# Edits to a minibinder against acyl-CoA thioesterase

Target, acyl-CoA thioesterase: MSPVNDLDTALPDGRQPALRVMPMPADLNPAGDVFGGWIMAMVDIAGAIPARRRAKSRVATVAVNSFVFKQPVSVGDLVSFYADVVSLGRTSVTVDVEVYAERDPENPVVVKVTEARLTYVALDDKGRKRPIPAE

Starting binder: HEKYSDDSAIWFAQAIAASSARQVAANGEPATLHIKFSDRFTQDAVLRLDDDGRLELTVTIRRDGKTRIYIFR

Predicted starting complex, target first:
Amino acid sequence: MSPVNDLDTALPDGRQPALRVMPMPADLNPAGDVFGGWIMAMVDIAGAIPARRRAKSRVATVAVNSFVFKQPVSVGDLVSFYADVVSLGRTSVTVDVEVYAERDPENPVVVKVTEARLTYVALDDKGRKRPIPAE
Amino acid sequence: HEKYSDDSAIWFAQAIAASSARQVAANGEPATLHIKFSDRFTQDAVLRLDDDGRLELTVTIRRDGKTRIYIFR
Repeated sequence: MSPVNDLDTALPDGRQPALRVMPMPADLNPAGDVFGGWIMAMVDIAGAIPARRRAKSRVATVAVNSFVFKQPVSVGDLVSFYADVVSLGRTSVTVDVEVYAERDPENPVVVKVTEARLTYVALDDKGRKRPIPAE
Repeated sequence: HEKYSDDSAIWFAQAIAASSARQVAANGEPATLHIKFSDRFTQDAVLRLDDDGRLELTVTIRRDGKTRIYIFR
């Protein structure tokens, strides 16, 4: 039995991920590693999901407030993105995104790879900002 | 040292700019990004309309005490 690693963790209990994906060969950088921009792009997509649901409209990213890279992502990882709305402005939705990788399916290990906070603006059909509806 | 290159940071700023371009053009207000890769590596980016009404992305990378600025039109 391998010793417990301080970096090991568990997936968030009782939460549904916004995305669950595996990196594909096309997601590799020229050096053969998972493209560093891949996880950033996937975080932006994942955060937009609860943001658009709350805004009841299309959204666009207007700020990446923080983005912390904790662990690399490897080909073969199963990557899960958890996104939650944490605040609202008049036309904006701020979302926290947490990212976990599951690796080694025979002896599963879960590591936290990224934390981020992003702000999205709600848009109408003409691309103009619109107020966030009341709940 | 760092797990991400300047190229990866620029790529991300460009990807977000592409997704924000329509709303910036329609609303005229800039979109901004602030990313902390580490204590010694941060990125700010601004997508705005220039004087000719064209989109311009300015990416400022601060890394290990040095600043580099990239401008895309």

All structures and binding outcomes described here were predicted by computation, and none was measured in an experiment.

## Design 1: N27D

Binder N27, in the first helix, hydrogen-bonded to the backbone of target G127 and K129 and rested against R128. Replacing it with aspartate was predicted to be harmless but no help, so the starting binder remained the parent sequence.

D27 formed a salt bridge with target K129 in place of those contacts. Binder A26 lost its backbone hydrogen bond to target R128, and binder R22 no longer sat near the like-charged target R58. The gains and losses may have cancelled out.

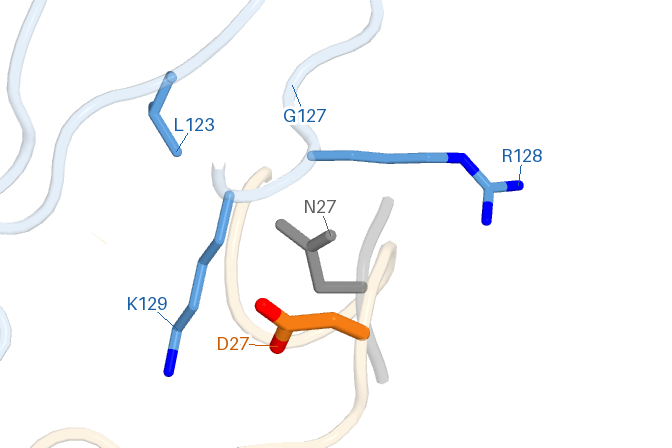
N27D beside target L123, G127, R128 and K129, with the old side chain in gray, the new one in orange and target residues in blue. In every panel, a dashed line is a polar contact in that particular model; some don't hold up in repeat predictions, and the text doesn't count them.

## Design 2: K3P

K3, in the loop at the binder's N-terminus, lay against target P72. Proline at this position gave a large predicted gain, and K3P entered the parent sequence.

P3 itself only grazed target N29, F35 and G36. Farther along the binder, I35 gained a contact with target F69, and binder K36 formed a backbone-to-backbone hydrogen bond with the same residue. Proline restricts the backbone, so a stiffer loop may have favored a pose with better strand pairing.

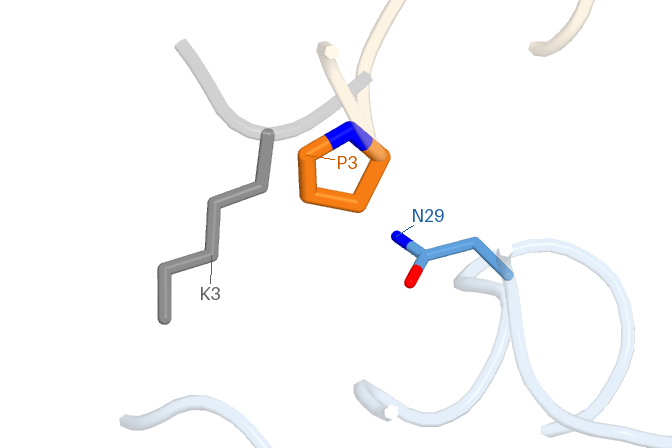
K3P near target N29, with the old binder laid onto the new pose.

## Design 3: W11K

The edit put a flexible, charged lysine in place of W11, a binder helix residue that touched target G37. Predicted affinity stayed about level, and the edit was not kept.

K11 made no lasting contact with the target. The large indole ring had apparently been contributing little.

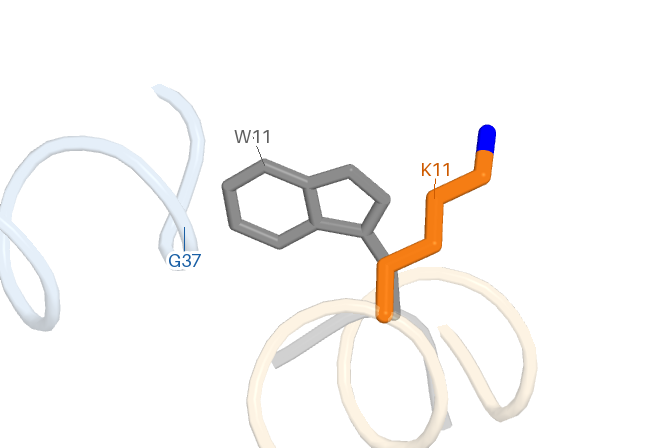
W11K next to target G37.

## Design 4: R22Q

R22 on the binder helix held its positive charge close to that of target R58. Exchanging it for neutral glutamine was predicted to leave binding essentially unchanged, and the parent sequence retained R22.

Q22 hydrogen-bonded to target R58. Trading a repulsion for a hydrogen bond looks favorable, so the contacts alone did not explain the lack of benefit.

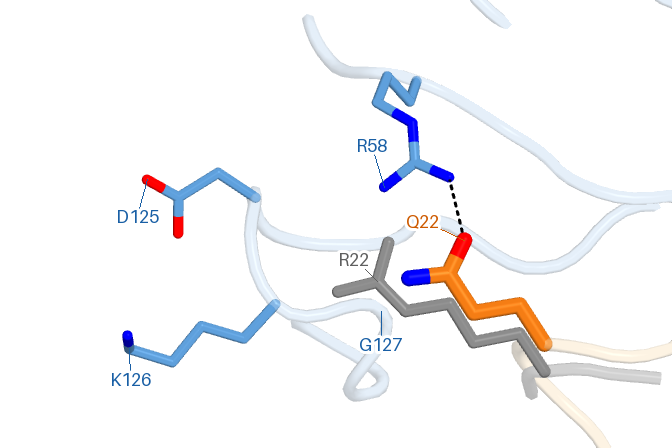
R22Q with target R58, D125, K126 and G127.

## Design 5: I35R

I35, on the binder's first strand, nestled against the rings of target F67 and F69. Arginine there was predicted to weaken binding greatly, and the edit was dropped.

The variant could not be placed reliably on the target, leaving its contacts uncertain. A long, charged side chain probably fitted poorly on this aromatic patch, where it would have to shed water with little in return.

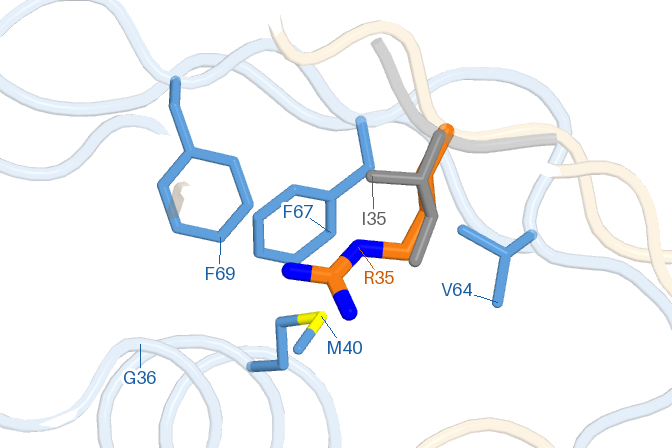
I35R laid onto the earlier design's pose, with target G36, M40, V64, F67 and F69.

## Design 6: N27E

In the parent sequence, binder N27 hydrogen-bonded to the backbone of target G127 and K129 and also leaned on K129. With glutamate, predicted affinity decreased sharply, so N27 stayed.

E27 made only glancing contact with target G127, R128 and K129. Binder Q23 came away from target V62 and V121, and binder A31 from V62, although binder P3 picked up target F69. Since aspartate had been tolerated with the same charge, glutamate's extra methylene was the likelier problem, perhaps because it pushed this end of the helix out of position.

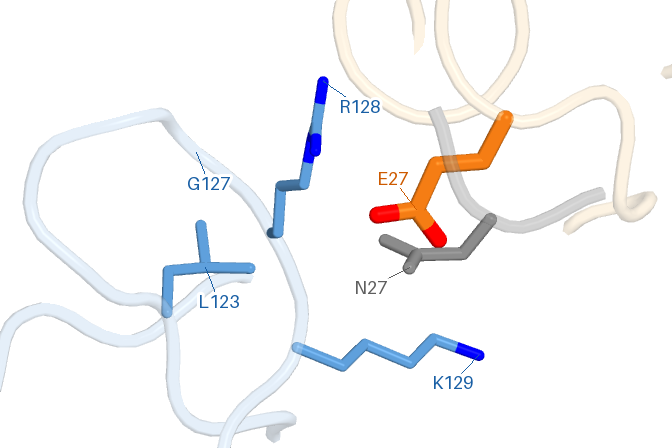
N27E alongside target L123, G127, R128 and K129.

## Design 7: W11G and F12M

Two neighbors on the binder helix changed together: W11, which touched target G37, and F12, which sat against target M40. The pair was predicted to strengthen binding, and both edits joined the parent sequence.

G11 scarcely reached target G37, whereas M12 fitted against target G36, M40 and F67. Binder I16 gained contacts with target M40 and V64, and binder S19 hydrogen-bonded to target D44. Meanwhile, binder I35 lost target F69 and binder F37 lost target M40. Removing two bulky rings may have let the helix settle more closely, but neither edit was made alone, so neither could be given the credit.

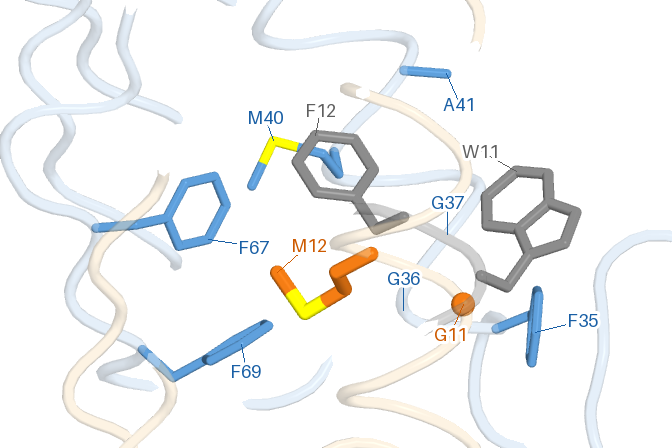
W11G and F12M among target F35, G36, G37, M40, A41, F67 and F69.

## Design 8: E29K

E29, in the binder loop between helix and strand, formed a salt bridge with target K129. Reversing its charge brought a predicted loss, and the parent sequence kept the glutamate.

K29 hardly touched target K129. Binder I35 regained its contact with target F69, but this probably could not make up for turning an attractive charge pair into a repulsive one.

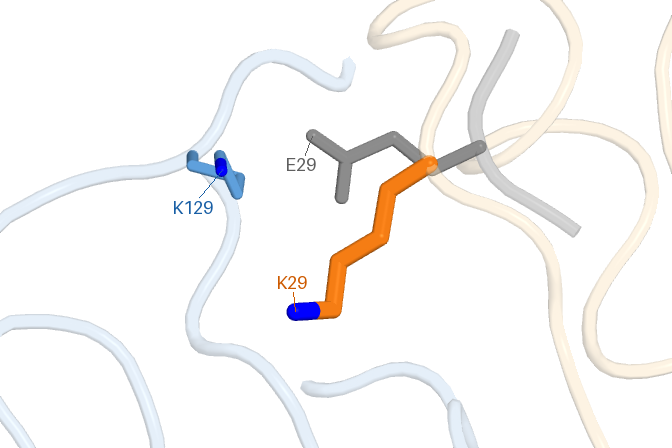
E29K and target K129.

## Design 9: I35V

Binder strand residue I35 now contacted target M40 and F67. Trimming it to valine was predicted to be helpful, and the edit was carried forward.

V35 lay against target F67 and F69, giving up M40. Valine is hydrophobic and β-branched like isoleucine, and so suits a strand, but is one carbon smaller. Taken with I35R, this suggested that the site preferred a compact, nonpolar side chain.

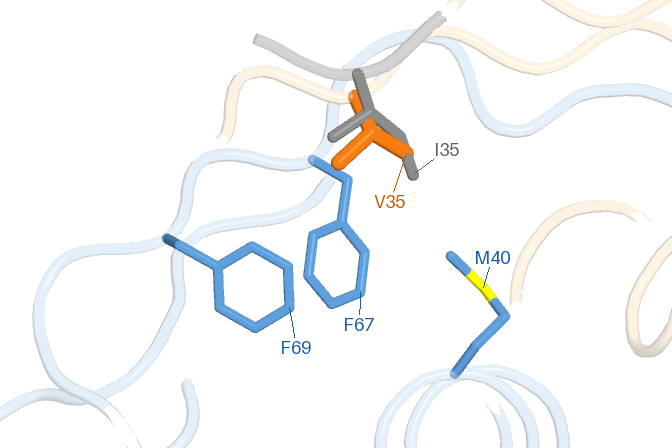
I35V with target M40, F67 and F69.

## Design 10: S8D

S8, early in the binder helix, only brushed target G36 and G37. Predicted affinity increased with aspartate, and S8D became part of the parent sequence.

D8 hydrogen-bonded to target N29 and to the backbone of G36, while resting against N29 and F35. The backbone of binder P3 also gained a hydrogen bond to target N29, and binder A15 and I16 reached target A41 and T61, respectively. A carboxylate extends farther than a serine hydroxyl and accepts hydrogen bonds well, which likely helped anchor the start of the helix.

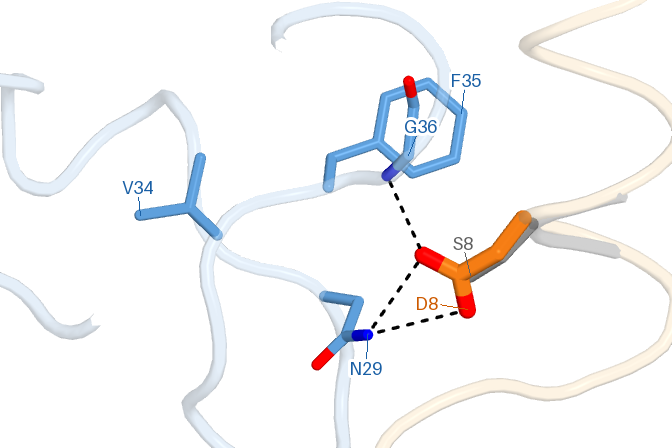
S8D beside target N29, V34, F35 and G36.

## Design 11: M12L

Binder helix residue M12 was in contact with target G36, M40, F67 and F69. Leucine, a hydrophobic residue of similar size, was predicted to be very harmful and was not adopted.

L12 still touched target G36, M40 and F69 but missed F67. Binder P3 and D8 lost their hydrogen bonds to target N29, and P3 also left target D33. The shorter, branched leucine probably could not follow methionine's path toward F67, and the misfit may have shifted the binder's N-terminal end.

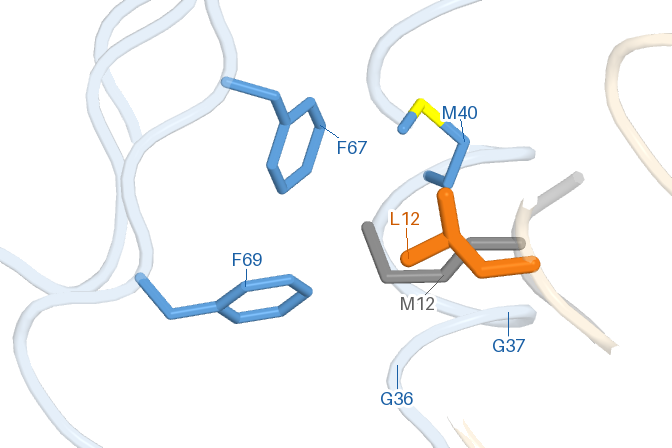
M12L among target G36, G37, M40, F67 and F69.

## Design 12: A31M

Binder A31, at the start of the first strand, touched target V62. The much longer methionine made no appreciable difference to predicted binding, and the parent sequence stayed as it was.

M31 contacted the same V62 and found no new partner, while binder Q23 lost its contact with target L123. The position seemed to have room for a larger side chain without offering it anything more to hold.

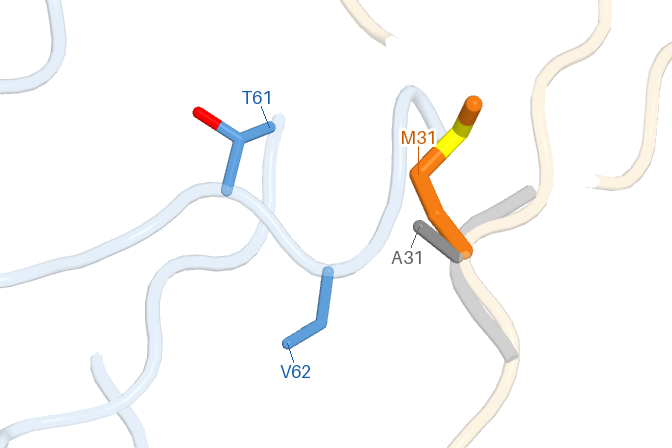
A31M next to target T61 and V62.

## Design 13: P3L

In the binder's N-terminal loop, P3 rested on target D33 and P72, and its backbone hydrogen-bonded to target N29. The change to leucine was predicted to weaken binding, so proline was retained.

L3 kept only the P72 contact. Binder D8 no longer lay against target N29, nor binder Q23 against target L123. Both lysine and leucine could reach P72, yet both fared worse than proline, which pointed to the constrained backbone as the useful feature.

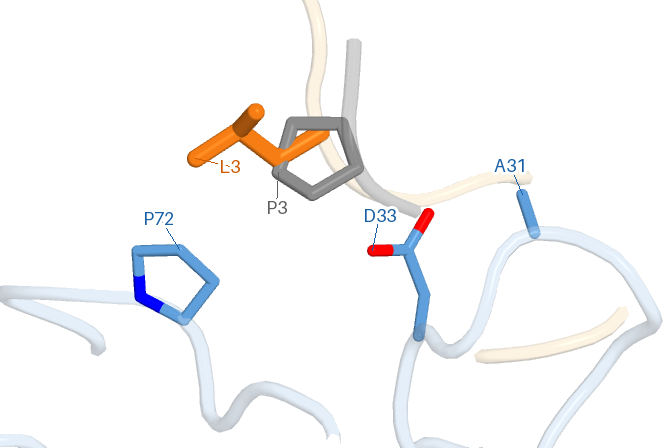
P3L near target A31, D33 and P72.

## Design 14: I16F

From the middle of the binder helix, I16 contacted target M40, D44, T61 and V64. Enlarging it to phenylalanine led to a predicted loss, and the edit was set aside.

F16 touched only target V64. Binder P3 lost target D33, and binder D8 lost its packing against target N29 and its hydrogen bond to the G36 backbone. New contacts appeared from binder Y4 to target G36 and from binder N27 to target K129. The rigid ring was probably too bulky for the space isoleucine had filled, and may have displaced the helix.

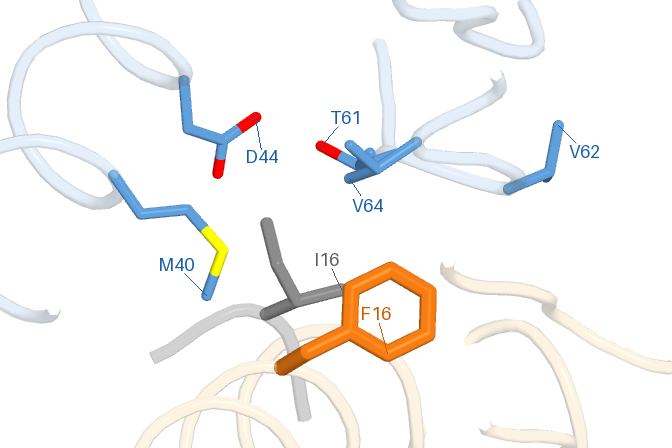
I16F with target M40, D44, T61, V62 and V64.

## Design 15: L33P

Binder L33 lay against target V64, between T32 and H34, whose backbones paired with the target's strand. A large predicted loss followed the change to proline, and L33 stayed in the parent sequence.

P33 only skimmed target V62, A63 and V64. Binder P3 and D8 lost their hydrogen bonds to target N29, and P3 its contact with D33. At the other end of the helix, binder R22 gained contacts with target R58 and the D125 backbone, and binder A26 with target G127. Proline lacks an amide hydrogen and fits poorly within a β-strand, so it likely distorted the strand as well as removing leucine's hydrophobic contact.

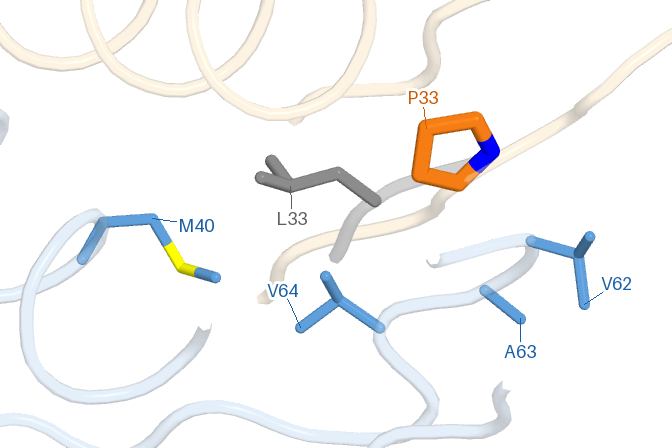
L33P alongside target M40, V62, A63 and V64.

## Design 16: M12E

This edit placed a negative charge at binder M12, which touched target G36, M40, F67 and F69. Predicted affinity decreased steeply, and methionine was kept.

E12 lay against target G36, G37 and M40 and hydrogen-bonded to the G37 backbone, but reached neither aromatic ring. Binder P3 and D8 also lost their hold on target N29. The new hydrogen bond probably could not repay the cost of bringing a carboxylate into a largely nonpolar site. Together with M12L, this suggested that both shape and hydrophobicity mattered here.

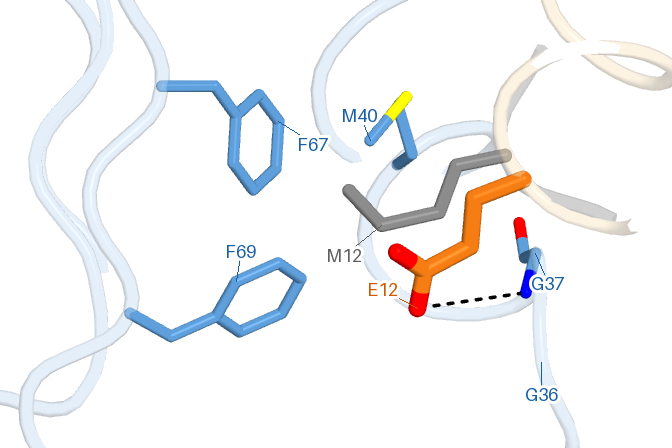
M12E among target G36, G37, M40, F67 and F69.

## The design with K3P, S8D, W11G, F12M and I35V

Design 10, which carried these five edits, ranked best overall. It showed a large predicted gain over the starting binder, and its interface was modelled with confidence.

Its sequence: HEPYSDDDAIGMAQAIAASSARQVAANGEPATLHVKFSDRFTQDAVLRLDDDGRLELTVTIRRDGKTRIYIFR

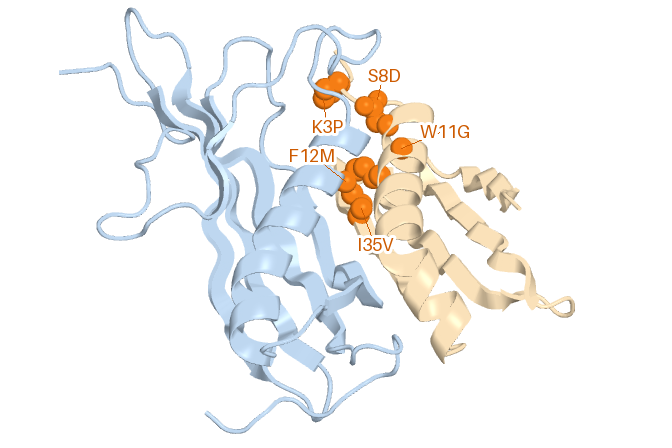
The whole final complex, with the target in pale blue, the binder in pale orange and the side chains that differ from the start as orange spheres.

## What the predictions favored

The predictions favored a binder that laid a helix across target G36, M40, A41 and D44 and paired a strand with the target's own. Binder T32, H34 and K36 supplied the backbone hydrogen bonds to target V62, V64, F67 and F69. The hydrophobic center, around target M40, V64, F67 and F69, rewarded fit over bulk. It was best served by a flexible, unbranched methionine at binder position 12, isoleucine at 16, leucine at 33 and a compact valine at 35. Binder Y4, F37 and Q23 added packing, and S19 and S20 added hydrogen bonds, though none of these was varied.

Polar contacts flanked this center. Near target N29, the preferred binder residues were a rigid proline at 3 and a hydrogen-bond-accepting aspartate at 8. Near target G127 and K129, they were a short asparagine or aspartate at 27 and a negative charge at 29. Binder positions 11, 22 and 31 tolerated the substitutions tried.

The edits to avoid, given their large predicted losses, were a charge in the hydrophobic center (M12E, I35R), leucine at 12, proline within the pairing strand and the longer glutamate at 27. Smaller predicted losses came from an aromatic ring at 16, leucine in place of P3, and a positive charge at 29 facing target K129.